Student: How can an antibody cover exposed hydrophobic side chains while also satisfying the polar and charged groups among them? That is the problem at this site on the Activator of Hsp90 ATPase homolog 1-like protein from Actinomycetes.

The target sequence is: MRSTSARAEIEVAVDPLHAFTAFTAEIDQWWVPGPINYFRADVATGMEIEPGLGGRVLEHRDPHPALVIAEVIDWQPGRLLKLRGIVDDTETEIRFDPTVAGTRIRVHQYLLPGGTEAFLFWPNVLGWLIPYVEPSPSKGK

The starting Fv is: VH: QVQLVQSGAEVKKPGASVKVSCKAFGYTSTDYFLHWVRQAPGQGLEWVGWILIEIGYPNYAQKFQGRVTMTRDTSISTAYMELSRLRSDDTAVYYCARKALDAIYMDIWGQGTMVTVSS VL: DIQMTQSPSSVSASVGDRVTIACRASESLDQGLNWYQQRPGKAPQLLIYAADNLQSGVPSRFSGSGSGTDFTLTINSLQPEDFATYYCQQNVRYPLTFGGGTKLEIK

The predicted pose of the binder on its target:
Amino acid sequence: MRSTSARAEIEVAVDPLHAFTAFTAEIDQWWVPGPINYFRADVATGMEIEPGLGGRVLEHRDPHPALVIAEVIDWQPGRLLKLRGIVDDTETEIRFDPTVAGTRIRVHQYLLPGGTEAFLFWPNVLGWLIPYVEPSPSKGK
Amino acid sequence: QVQLVQSGAEVKKPGASVKVSCKAFGYTSTDYFLHWVRQAPGQGLEWVGWILIEIGYPNYAQKFQGRVTMTRDTSISTAYMELSRLRSDDTAVYYCARKALDAIYMDIWGQGTMVTVSS
Amino acid sequence: DIQMTQSPSSVSASVGDRVTIACRASESLDQGLNWYQQRPGKAPQLLIYAADNLQSGVPSRFSGSGSGTDFTLTINSLQPEDFATYYCQQNVRYPLTFGGGTKLEIK
């Protein structure tokens, strides 16, 4: 019926700090423009995560002021990113765990009181990150 | 009007290789994942992997790593799955299926290609 | 790998009946489960995505429910064209995995 949480997981062949940086500082490079991953897709021009605790997650809509969609509530480079959704009353946890071959990235999003539905497309979005961080496909280097 | 058309049935001996093709009609975008899913006779569905068509990046199920190769030729709108060192339990219908970049499901499926591996 | 278990493996029912099909995952998927219909000799077709979202063009007699590890596909007022095999499929972790299928036969 109503979704109370969403989760997805991938593994990428880069170290955890690289994966964290790609997910945060470089998010605009791989966050595909479209209606599933922007709150105001008709006017959105970009995506930004301000680093550090209390940073803002911004959906840019130039020339208008950016939409603040979340706040960073936990910032551990190479380990953990936690976001408090402002627009959608969610809490989103992104873990970066080392593996033999690189990093396991795990997203778990759940509803806060007053929330109505979690983002269903996390599996699709994480699939986008794989080719961004590994631009030399299939054979590795 | 969008469709995927696969190559015809194949009969192979154990130890051989097979290469199945999947040609796209009715759309021009290369912004999609092409999945390969197989179904042994009388059995369920098993995911083999996907290839991101725009850049040719494959992602394989670990079970097939080392035996499967997925490629594409965007100039003729065709993708390929090659499976090597075939064994009898590779006998299956092999499907290609499109997953649009903005979807979490496979929306367009090919008709399937029967691959029979018998000694 | 996430194991998907469907039950029953087959069911026989009459036109007009209500049929339910169960799918259990070996670990929580939250809402990350799709349902496919496969008619004899045809490729699978999507019915339901994200546990309970009906795909465009699918009749309203189909519905999905559940979250976490236990999911149900329901067909209300069974029609002759619903003769098919139904598969659940998880999309939260690679490799993507399917249930073993439930074959629905119309009496």

Tutor: The structures here are modelled, so every effect on binding is a prediction, not a measurement. Numbering is sequential along each chain. Antibody residues carry VH or VL, and unlabelled residues are the target's.

Student: What does VH L101F do?

Tutor: It is predicted to be beneficial and joins the parent sequence. In CDR-H3, the leucine makes backbone hydrogen bonds to N124 and W128. Phenylalanine keeps the first and rests against V32. VH F33 also reaches G127 and VH A103 bonds to N124, although VH D102 leaves I36. The ring may help seat the surrounding loops.

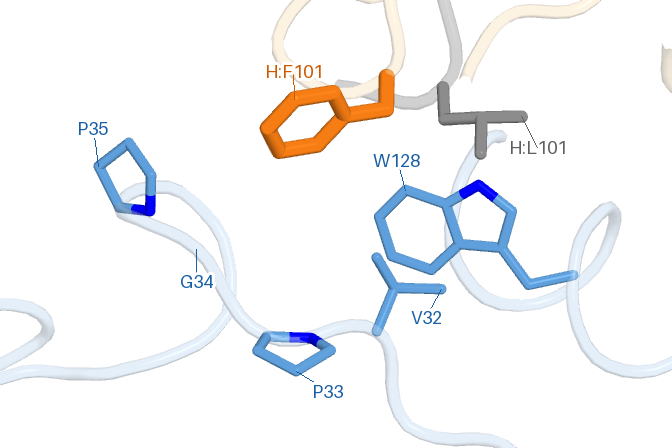
VH L101F near V32 and W128, with the old side chain gray, the new one orange and target residues blue. These views use one predicted model apiece and draw its polar contacts as dashes; the text goes by what most predictions agree on, which may be fewer bonds.

Student: And VL D30R/V92T?

Tutor: It ranks far lower, with no reliable binding pose. VL D30 forms a salt bridge with R7 and hydrogen bonds with S5 and H108, while VL V92 lies against R7 and pairs with the E9 backbone. Arginine could repel R7, but either change may be responsible.

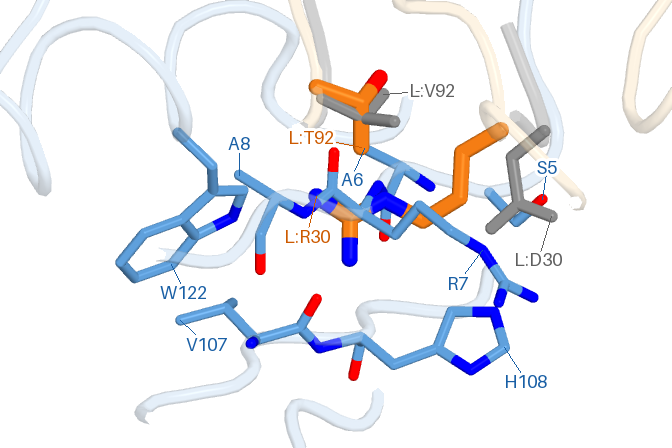
VL D30R/V92T overlaid on the parent pose, near S5, R7 and H108.

Student: What about VH A100P with VL A50S?

Tutor: The modelled interaction gets much stronger, and both changes carry forward. VH 100 only grazes N124 before and after, and VL 50 trades packing against L120 for light contact with S3 and L120. Elsewhere, VH F33 gains N124, and VH Q65 bonds to the S138 backbone. Proline might stiffen CDR-H3, but the local contacts hardly explain so large a gain.

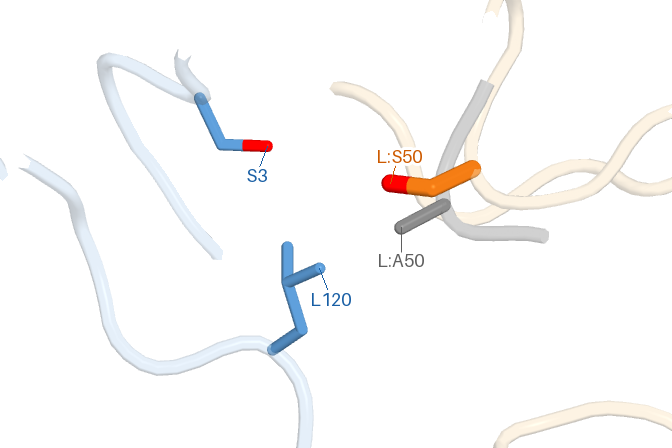
VL A50S beside S3 and L120.

Student: How does VH F33L fare?

Tutor: It is predicted to be highly deleterious. The CDR-H1 phenylalanine lies against N124 and G127, and with leucine no dependable pose emerges. Glycine leaves a flat patch on a helix, which probably suits a broad ring better than a branched chain.

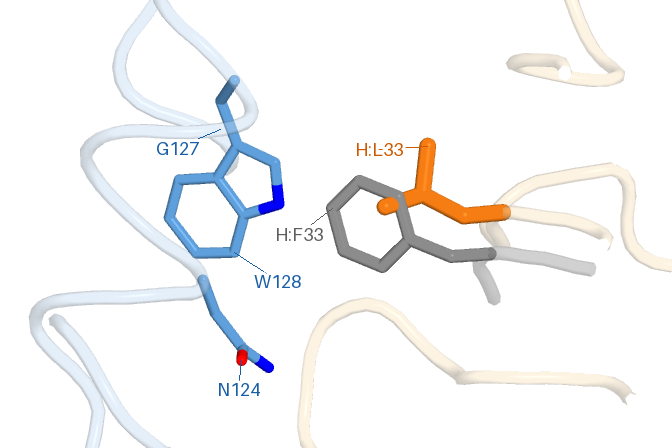
VH F33L beside N124, G127 and W128.

Student: And VH I55T?

Tutor: This mutant ranks lower. The CDR-H2 isoleucine touches P131, whereas threonine holds no consistent contact, and the bond from VH Q65 to S138 disappears. A smaller, more polar side chain presumably covers the proline ring less well.

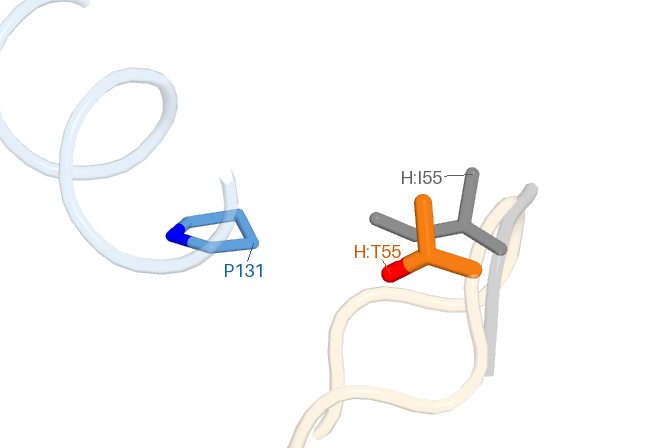
VH I55T beside P131.

Student: What happens with VH F33I plus VL Y94F?

Tutor: The modelled interaction gets much weaker, and the pose is uncertain. In the parent sequence, VH F33 covers N124 and G127, and VL Y94 meets I10 and K141. Losing the VH ring may suffice, so the value of the tyrosine hydroxyl stays unknown.

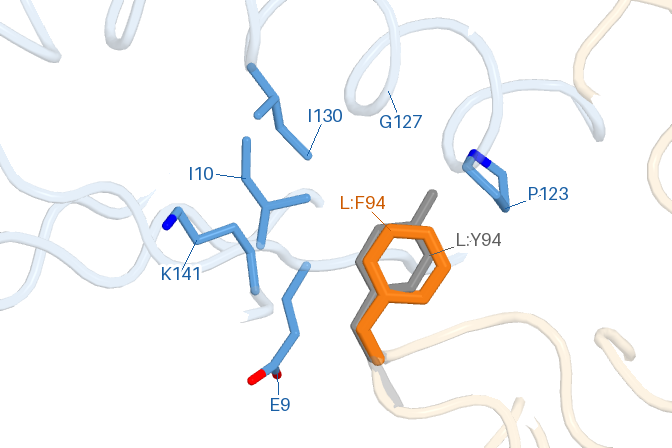
VL Y94F overlaid on the parent pose, near I10 and K141.

Student: And VH F101L/A103L?

Tutor: The pair is predicted to be harmful. Both positions keep their backbone bonds to N124. Leucine at VH 101 still touches V32, but has a backbone bond to W128 in place of packing. Despite some gains elsewhere, VH F33 loses N124 and G127, which suggests that the two phenylalanines work together.

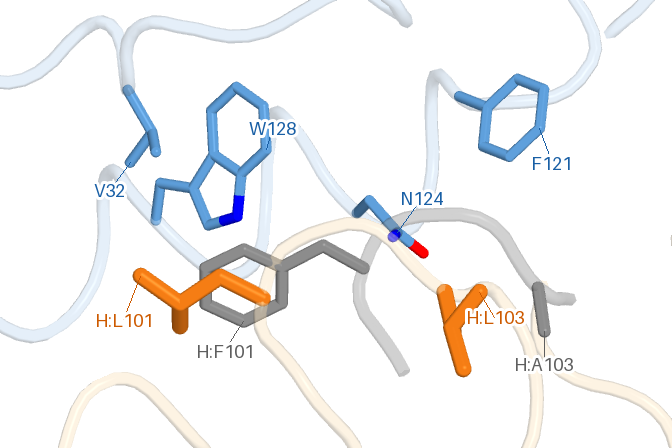
VH F101L/A103L near V32, N124 and W128.

Student: What does VH F33N/L52I give?

Tutor: It ranks far lower, and the antibody cannot be placed with confidence. VH L52 only brushes P131, so the likelier cause is replacing the ring over N124 and G127 with a small amide.

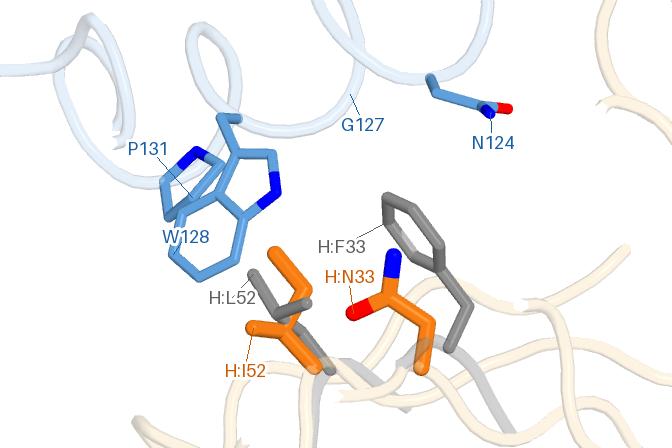
VH F33N/L52I near N124, G127 and P131.

Student: And VH F33N/I104M?

Tutor: This is predicted to be very harmful too, again without a settled pose. VH I104 sits against L120 and F121. Methionine is also hydrophobic, but it cannot be judged separately from the change at VH 33.

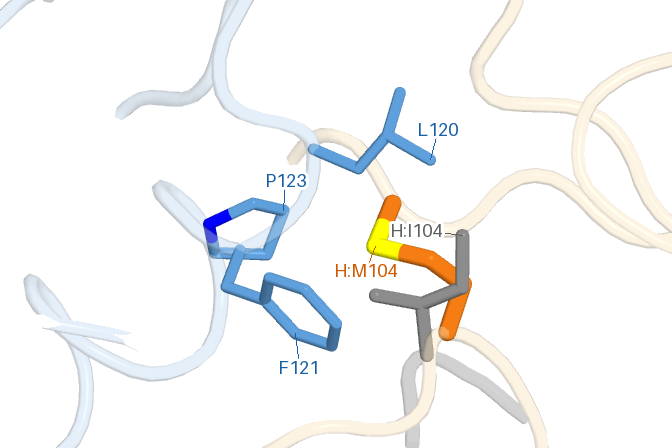
VH I104M overlaid on the parent pose, near L120 and F121.

Student: What about VL D30E?

Tutor: It is predicted to be neutral, so the parent sequence keeps aspartate. Glutamate retains the hydrogen bonds to S5 and H108 and still touches R7, but loses the salt bridge. New bonds from VL S28 to R7, VL Q31 to T4 and VL S50 to S3 may compensate.

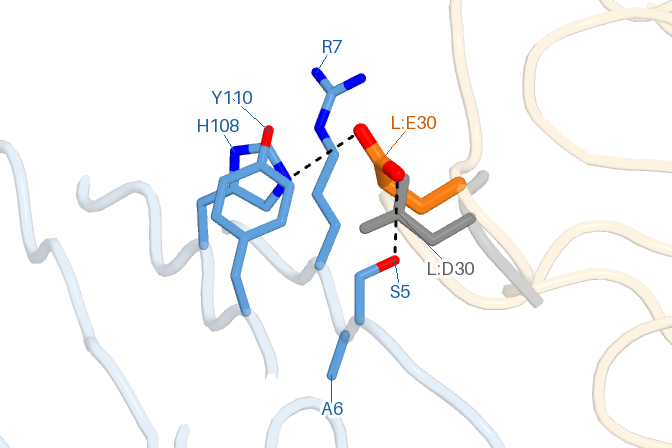
VL D30E beside S5, R7 and H108.

Student: How about VH F33H with VL D30Y?

Tutor: That mutant ranks far lower and has no trustworthy pose. Histidine offers N124 and G127 a smaller, more polar ring, while tyrosine removes the charge that pairs with R7. Either could account for the drop.

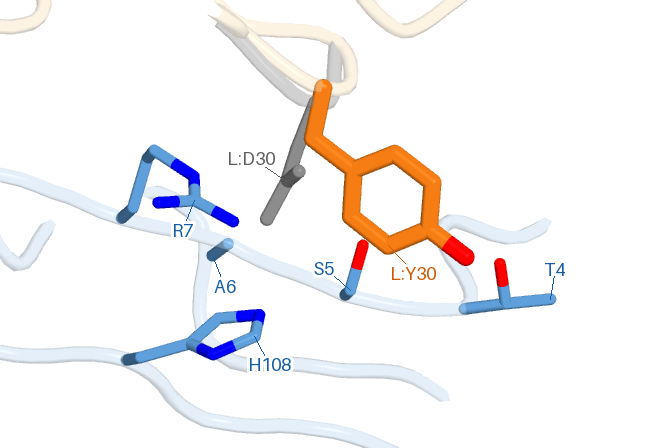
VL D30Y overlaid on the parent pose, near S5, R7 and H108.

Student: And VH F101V?

Tutor: The modelled interaction gets much weaker, and the pose shifts. Valine touches V32 and makes a backbone bond to W128, but loses the W128 packing and the N124 bond. Other contacts form, yet VH F33 leaves N124 and G127, and VH I55 leaves P131. Reaching V32 is apparently not enough.

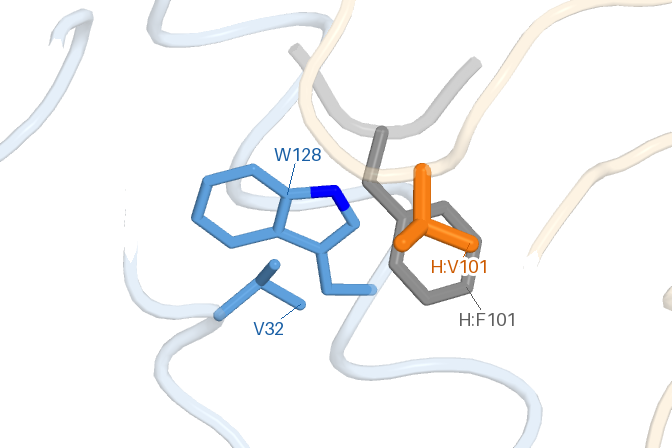
VH F101V near V32 and W128, with the parent antibody overlaid on the new pose.

Student: What does VH K99L/I104V do?

Tutor: It is predicted to be helpful, and both changes are kept. VH K99 hydrogen-bonds to N124, which leucine merely skims, while valine at VH 104 preserves the contacts with L120 and F121. Nothing new in the contacts explains the gain, though leucine might avoid the cost of partly burying a charge.

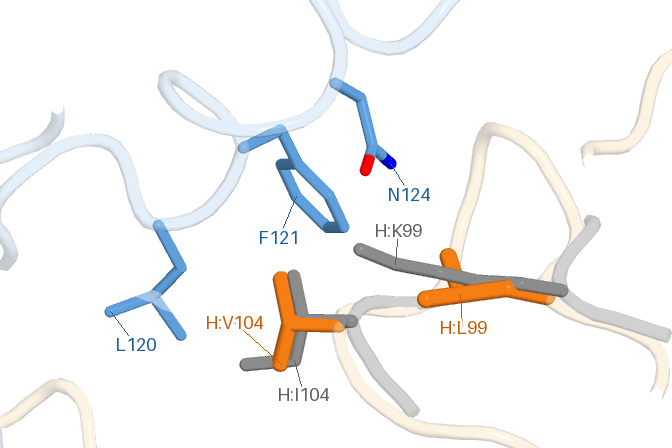
VH K99L/I104V near L120, F121 and N124.

Student: And VH W50L with VL D30L?

Tutor: They are predicted to be strongly deleterious, leaving no convincing pose. VH W50 rests on I130, and VL D30 engages S5, R7 and H108. One leucine removes a broad ring and the other a carboxylate, and their effects cannot be separated.

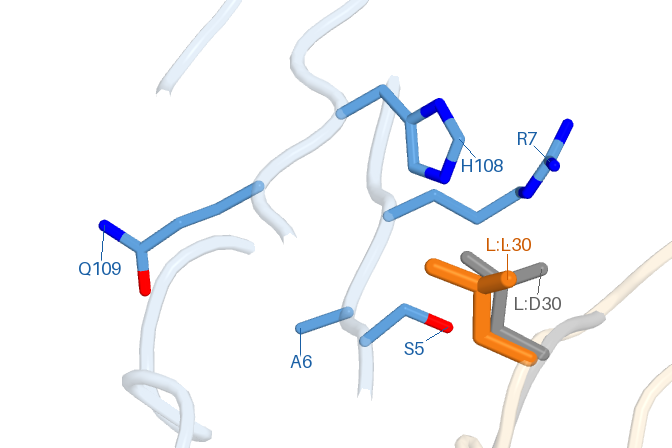
VL D30L overlaid on the parent pose, near S5, R7 and H108.

Student: Which sequence ranks highest overall?

Tutor: The one carrying VH K99L/A100P/L101F/I104V and VL A50S. It ranks far higher than the start, and its interface is predicted with confidence.

Its sequence is: VH: QVQLVQSGAEVKKPGASVKVSCKAFGYTSTDYFLHWVRQAPGQGLEWVGWILIEIGYPNYAQKFQGRVTMTRDTSISTAYMELSRLRSDDTAVYYCARLPFDAVYMDIWGQGTMVTVSS VL: DIQMTQSPSSVSASVGDRVTIACRASESLDQGLNWYQQRPGKAPQLLIYSADNLQSGVPSRFSGSGSGTDFTLTINSLQPEDFATYYCQQNVRYPLTFGGGTKLEIK

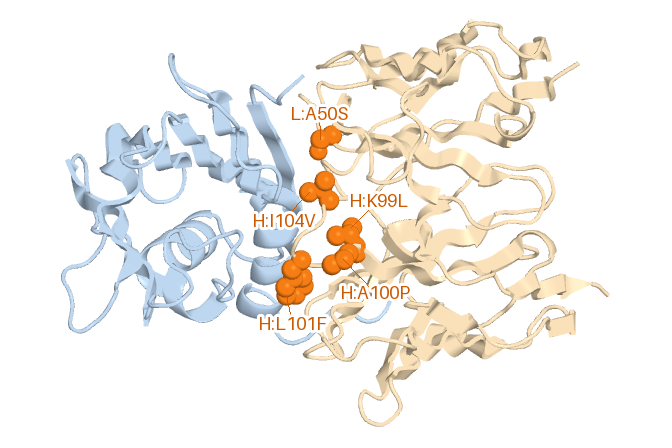
The whole final complex, with the target pale blue, the antibody pale orange and side chains that differ from the start as orange spheres.

Student: So what does this target want from a binder?

Tutor: The predictions favor phenylalanine at VH 33, over N124 and G127, and at VH 101, against V32 and W128. Around them, they favor hydrophobic cover: isoleucine at VH 55 on P131, an aliphatic side chain at VH 104 on L120 and F121, and possibly tryptophan at VH 50 on I130. At VL 30, either acidic residue suits S5, R7 and H108. VH P100 with VL S50, and VH L99 with VH V104, are supported only as pairs.

They argue against smaller side chains at VH 33 or VH 101 and against threonine at VH 55. Removing the acid at VL 30 also looks risky, although every such mutant carries a second change.